Researcher: The target is a DinB-like domain-containing protein from Deinococcus: MNSVTRPQSGDYPPFYARYVNLAPEDDVVGAMLAQAPITRAAILSFAERPDFRYAPDKWSVKGVMGHMADTERVFGFRALWFARADPSPLPGFEQDGWMAASDFEAQPLEALLAGFEAARTSNLHLLRQLAPEAWERRGQASGHDFTVRAYAHLLLGHERAHLQILAERYT

The starting nanobody is: QVQLQESGGGLVQPGGSLRLSCAASGFIDDIVLQRWYRQAPGEEREFVAFIFVGFPWTNYADSVKGRFTISRDNGKNTLYLQMNSLKPEDTAVYFCVAQSPGKSRSWGQGTQVTVSS

In silico complex, binder last:
């Protein structure tokens, strides 16, 4: 197939390039499968201090993991919505408000990780079943246009962005 | 327990290069993440670079990006930091760190790098 397998300029708003660039693989589904054991080992290496925050106004390790799980669900839902060619626009979500309303701190880190893994598994099943033309379908979320292909890369890139923050800031 | 031993520090002129090493021994098979930190006198400890073990995923603090390269020889269980184009503000004690699932972090004792004319 001579089709482009990565999101192109115009397939996502420029602000999201920071996540798309962290998922450079042409085979994003294969990359997500390969990422899974790395993410699990990485998250569990922070389990000694699951309540740690690197500054008072920053999320704990549990908070980051819970946010990753929430975002996996939201981005997966957007990918589904657009893949089904639903013309209705989807809202944004306010991540600090969602964090404040969450019960993440009451959960074991391992349970939050399992929730992310379950959501990732569901998203992988969706993506593997899509016909080639579904990957190019577009929709609106948070006032911006995206392709399904862009959201597949955003799933992986968002995961990687947060693992980088953990590795850099959560000493 | 994982034991970490840094080496390769020293005195160097601005613009010079050094290569730091961090040899890991003990229960090392499940190390998943290694990092370099540095601490200048009177300053807080600062992130320098990380590498995931067995996967070439690395990143750097903005202050060192393009000048420093983190790498690991998995056969020797040795972490490296190649430091090029050194500046006086790179003067610090450099520490390596190892992380494993379900274990306390292991820190080296540090190695001094001094960049001065």

How does it sit?

Modeller: Numbering each chain sequentially, binder CDR2 residues F50 and W57 cover the target helix spanning R160 to E168. CDR1 and CDR3 meet the target's A41 to E48 stretch, while binder R35 hydrogen-bonds to the backbone of target A167 and Y170. All structures and outcomes here are predictions, with no affinity measurements behind them.

Researcher: Binder F55 rests on target I38, and S104 hydrogen-bonds to target E48. Do F55→Y and S104→R compromise predicted binding?

Modeller: No, they improve it and become the running best. Y55 keeps I38 and adds a hydrogen bond to target R160. R104 lies against E48, which gains a salt bridge with binder R105. Either polar addition could help.

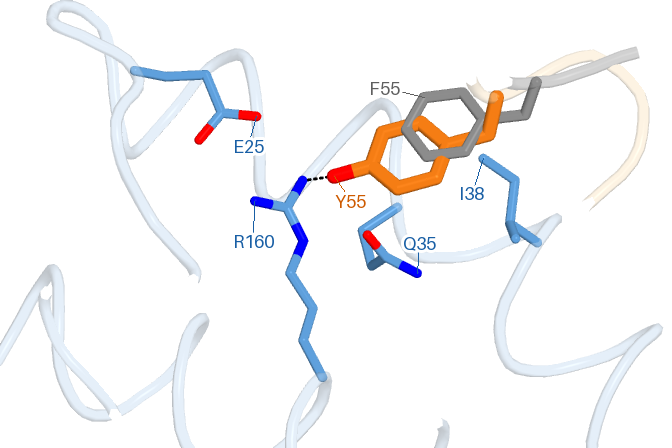
F55→Y near target I38 and R160, with the old side chain gray, the new orange and target residues blue. In every panel, a dashed line is a polar contact in that particular model; some don't hold up in repeat predictions, and the text doesn't count them.

Researcher: Next come F52→R, Y55→D, N59→K and R104→N. F52 touches target A167, N59 bonds to target Q164 and E168, and Y55 and R104 sit as described. Better or worse?

Modeller: Far worse in the prediction, with no reliable pose. Burying arginine on a nonpolar patch may be costly, but four edits share the blame.

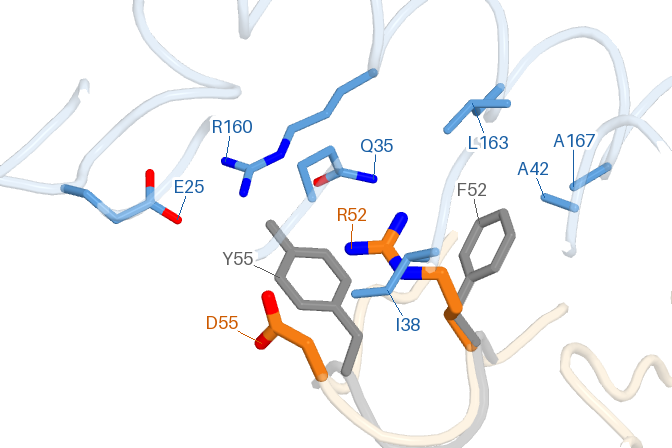
F52→R and Y55→D overlaid on the earlier pose, near target I38, R160 and A167.

Researcher: Q99 bonds to target S45 and touches F46; G102 pairs backbones with target L44. Does predicted binding rise after Q99→N and G102→Y?

Modeller: Yes, giving a new running best. N99 still bonds to S45. Y102 keeps the backbone pairing, covers target L44 and A47, and hydrogen-bonds to E110. Binder Y37 gains bonds to the target backbone, while R105 loses its salt bridge. The gain may reflect this broader resettling.

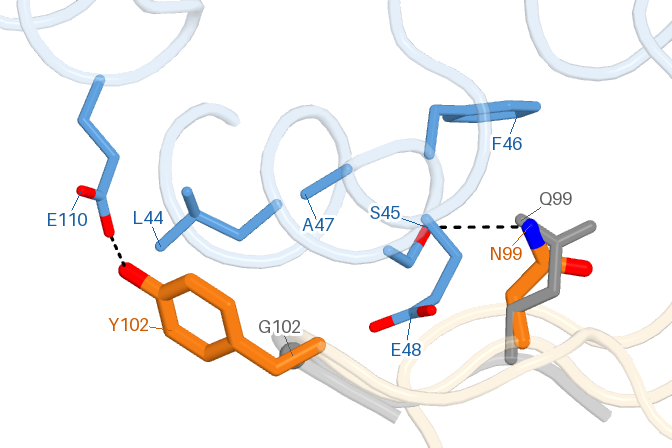
G102→Y and Q99→N near target L44, S45, A47 and E110.

Researcher: Before I order Q34→M, Y55→S, P56→G and S100→A, do they hurt? Q34 and P56 lack steady contacts, Y55 holds target I38 and R160, and S100 grazes target L44 and S45.

Modeller: No, they are predicted to help, and all four carry forward. S55 merely brushes I38, M34 and G56 make no steady contact, and A100 sits like the serine. Binder N99 gains a bond to the S45 backbone, but the contacts hardly explain the improvement.

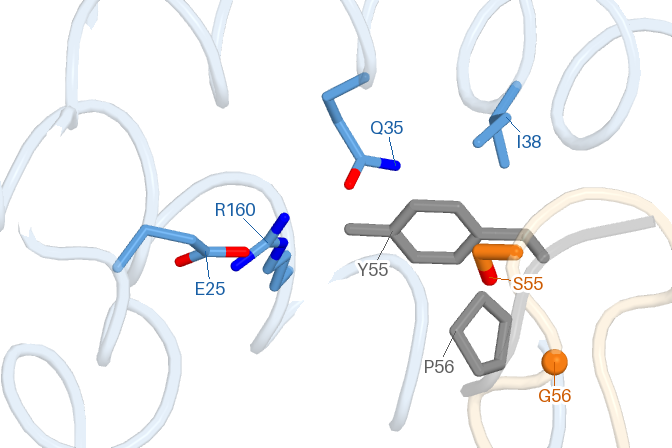
Y55→S and P56→G near target I38 and R160.

Researcher: V32 sits on target A41, and L33 on target F46 and A167. Do V32→I and L33→H tighten or loosen the modelled complex?

Modeller: They loosen it greatly, leaving no dependable pose. Extra bulk at 32 or polarity at 33 could disturb this hydrophobic patch.

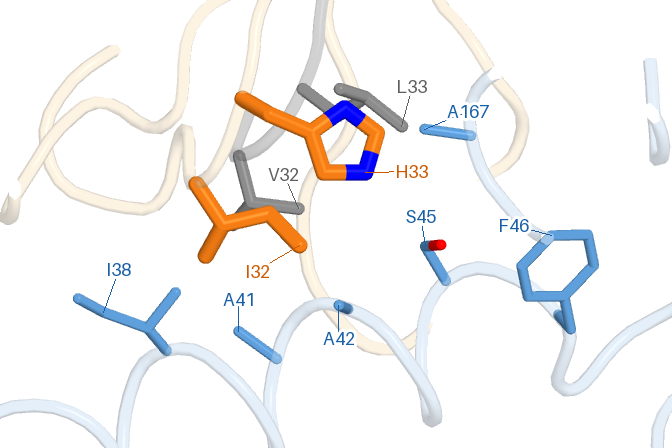
V32→I and L33→H near target A41, F46 and A167.

Researcher: W57 spans target R160, L163 and Q164, and N59 bonds to target E168. What is the net effect of W57→Q and N59→L?

Modeller: A large predicted loss. Q57 only grazes Q164, and L59 only grazes Q164 and E168. Glutamine probably cannot replace the broad ring, and leucine's side chain cannot hydrogen-bond.

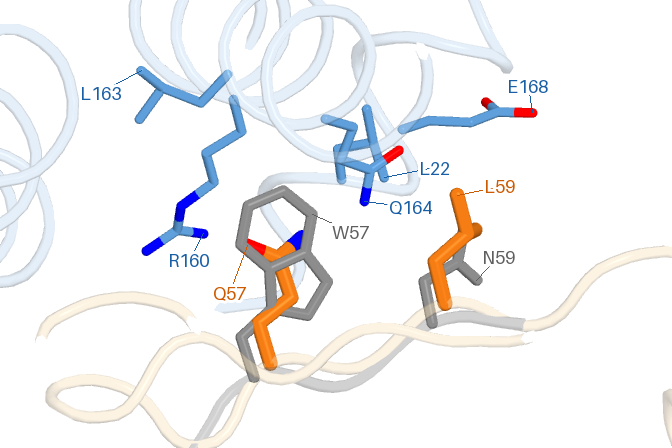
W57→Q and N59→L near target R160, L163, Q164 and E168.

Researcher: Do F50→V, W57→A, N99→T and Y102→I compromise the running best? F50 covers target Q164, A167 and E168; the others hold target R160, S45 and L44 respectively, among other contacts.

Modeller: Yes, severely, and the model finds no convincing pose. Removing three aromatic rings probably strips away too much packing.

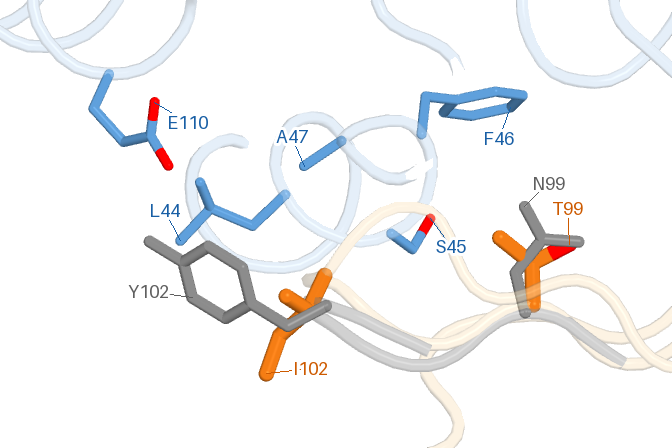
Y102→I and N99→T overlaid on the earlier pose, near target L44, S45 and E110.

Researcher: L33 touches target F46 and A167, and Y102 target L44, A47 and E110. Do L33→I and Y102→L improve or worsen predicted binding?

Modeller: Neither, so the running best stands. I33 meets target A42 and F46. L102 loses A47 and E110 but keeps its packing and backbone bond with L44, which may suffice.

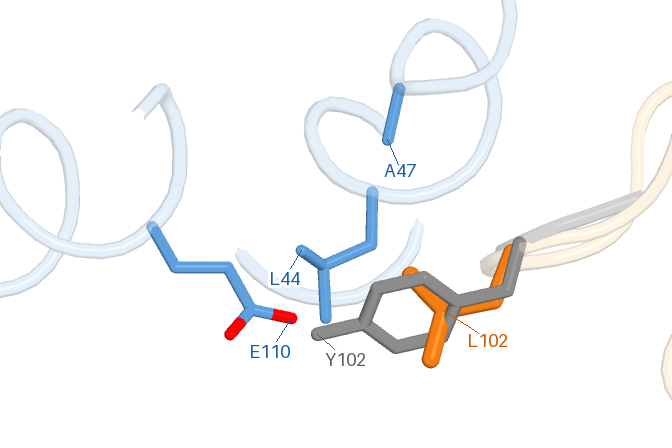
Y102→L near target L44, A47 and E110.

Researcher: A100 skims target L44 and S45, beside Y102's hold on L44. Does binding rise with A100→Q and Y102→G?

Modeller: No, the prediction stays flat. Q100 remains peripheral, G102 keeps the backbone bond, and binder R104 gains a salt bridge with target E48. The tyrosine ring looks dispensable here.

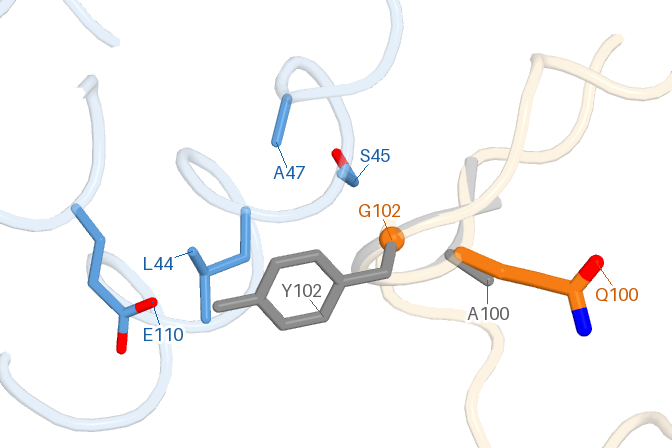
Y102→G and A100→Q near target L44, S45 and E110.

Researcher: P101 nestles against target A41 and L44, and R104 against target E48. Would ordering P101→D with R104→Y be a setback?

Modeller: Yes, predicted binding suffers badly. D101 has no steady contact, Y104 scarcely reaches E48, and binder Y102 loses its backbone bond to L44. Proline may both shape the loop and suit that nonpolar spot.

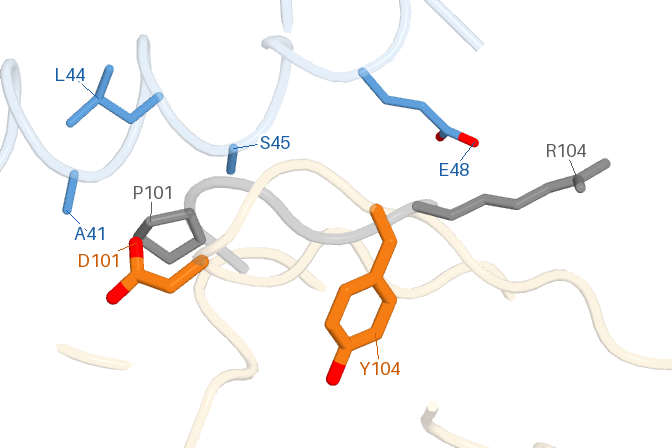
P101→D and R104→Y near target A41, L44 and E48.

Researcher: V32 touches target A41. R105 lies on target F46 and T171, bonding to the latter's backbone, near positively charged R49. Do V32→F and R105→L tighten or loosen things?

Modeller: The modelled complex loosens sharply, with no trustworthy pose. Phenylalanine may crowd A41, though R105's bond is also removed.

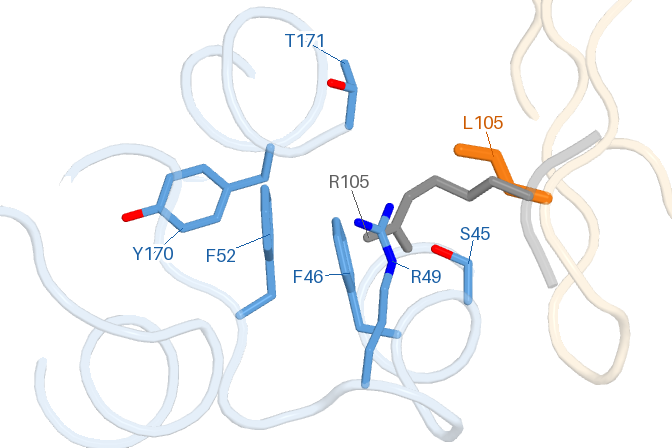
R105→L near target F46, R49 and T171.

Researcher: S55 brushes target I38, A100 skims L44 and S45, and R104 and R105 meet E48 and T171 respectively. What do S55→D, A100→Q, R104→P and R105→P do overall?

Modeller: No net effect is predicted. D55 rests on I38, P104 on E48, and Q100 and P105 make only glancing contact. Neither arginine seems essential, which points toward F32 in the previous round.

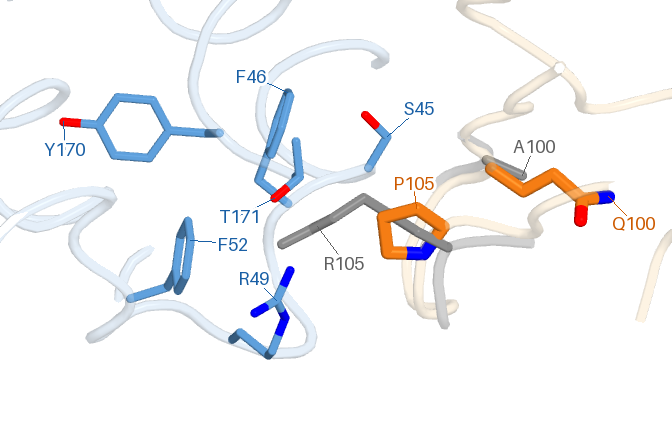
R105→P and A100→Q near target S45, F46 and T171.

Researcher: F52 lies on target A42 and A167, and N59 bonds to target E168. Do F52→Y and N59→S compromise binding?

Modeller: No, they are predicted to match the running best. Y52 keeps both contacts and bonds to the backbone of target L163, while S59 switches to target Q164. Keeping a ring and a polar partner probably preserves the fit.

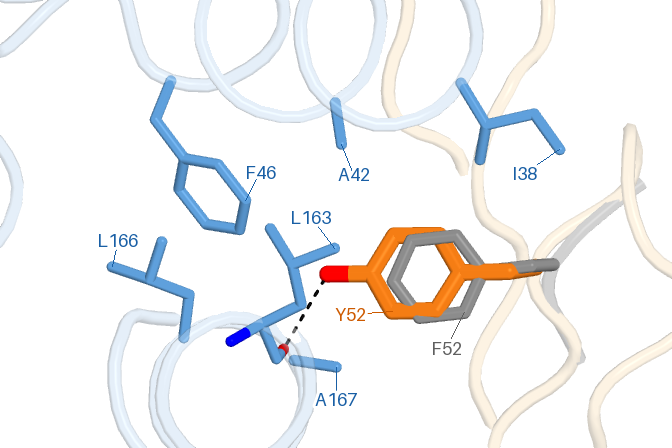
F52→Y near target A42, L163 and A167.

Researcher: With F52 on those target alanines and R105 on target F46 and T171, do F52→S and R105→S improve or worsen binding?

Modeller: They worsen it greatly in the model, and no clear pose emerges. Since proline was tolerated at 105, losing the ring at 52 is the likelier cause.

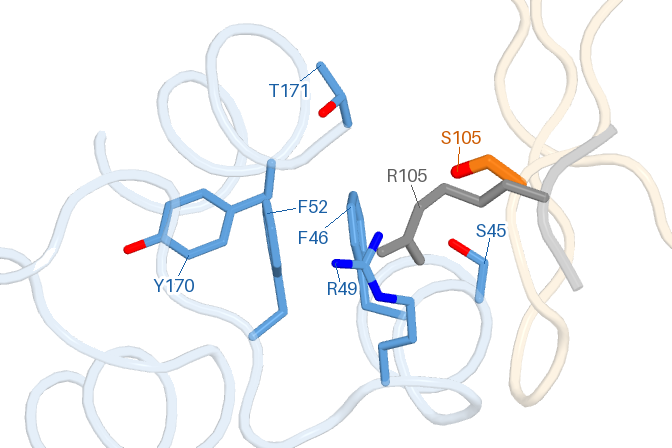
R105→S overlaid on the earlier pose, near target F46, R49 and T171.

Researcher: V32 meets target A41, and S55 grazes target I38. Does predicted binding rise after V32→L and S55→D?

Modeller: No, it falls steeply, although L32 touches target A41 and A42, and D55 rests on I38. The contacts don't explain this. D55 was tolerated earlier, so I suspect leucine's bulk.

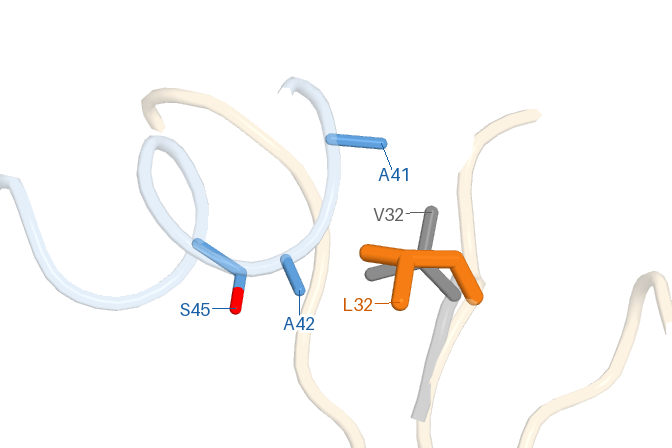
V32→L near target A41, A42 and S45.

Researcher: F50 and F52 flank target A167, Y102 covers target L44, and R104 meets target E48. Before I order F50→V, F52→L, Y102→F and R104→L, do they hurt?

Modeller: Yes, predicted binding drops heavily, without a credible pose. Positions 102 and 104 have accepted other residues, so the lost CDR2 rings are the likelier cause.

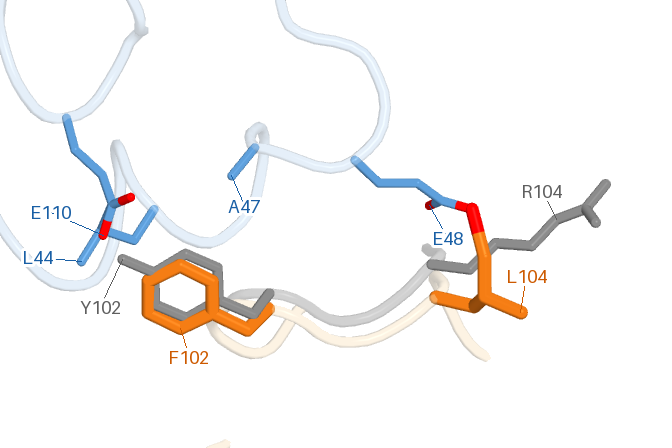
Y102→F and R104→L near target L44, E48 and E110.

Researcher: Which design comes out best, and what does this target want?

Modeller: The round four design, predicted to bind far better than the start, with a confidently modelled interface: QVQLQESGGGLVQPGGSLRLSCAASGFIDDIVLMRWYRQAPGEEREFVAFIFVGSGWTNYADSVKGRFTISRDNGKNTLYLQMNSLKPEDTAVYFCVANAPYKRRSWGQGTQVTVSS

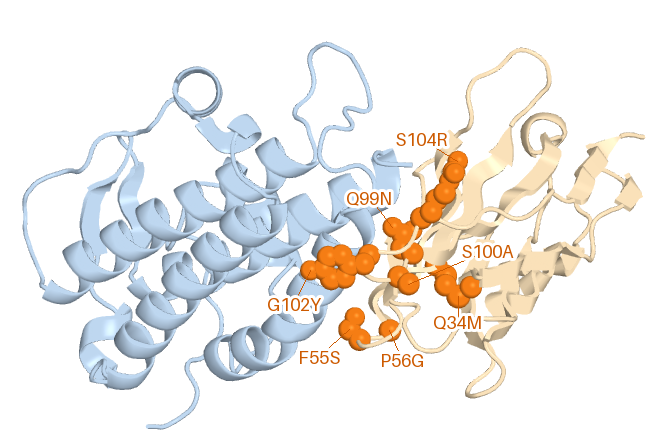
The final complex, with the target pale blue, the binder pale orange and side chains changed from the start as orange spheres.

Modeller: Edits always came in groups, so individual preferences are inferences. The predictions favor aromatic rings at binder 50, 52 and 57 against the target's R160 to E168 helix, with a hydrogen-bonding side chain at 59. They favor compact V32 on target A41, an aliphatic residue at 33 on target F46, and P101 against target A41 and L44. Binder N99 bonds to target S45, and the backbone at 102 to target L44. Binder R35 and Y37 also grip the target backbone, though neither was varied. Positions 55, 100, 102, 104 and 105 look more forgiving. Avoid enlarging 32, removing those three rings, or putting charge at 52 or 101.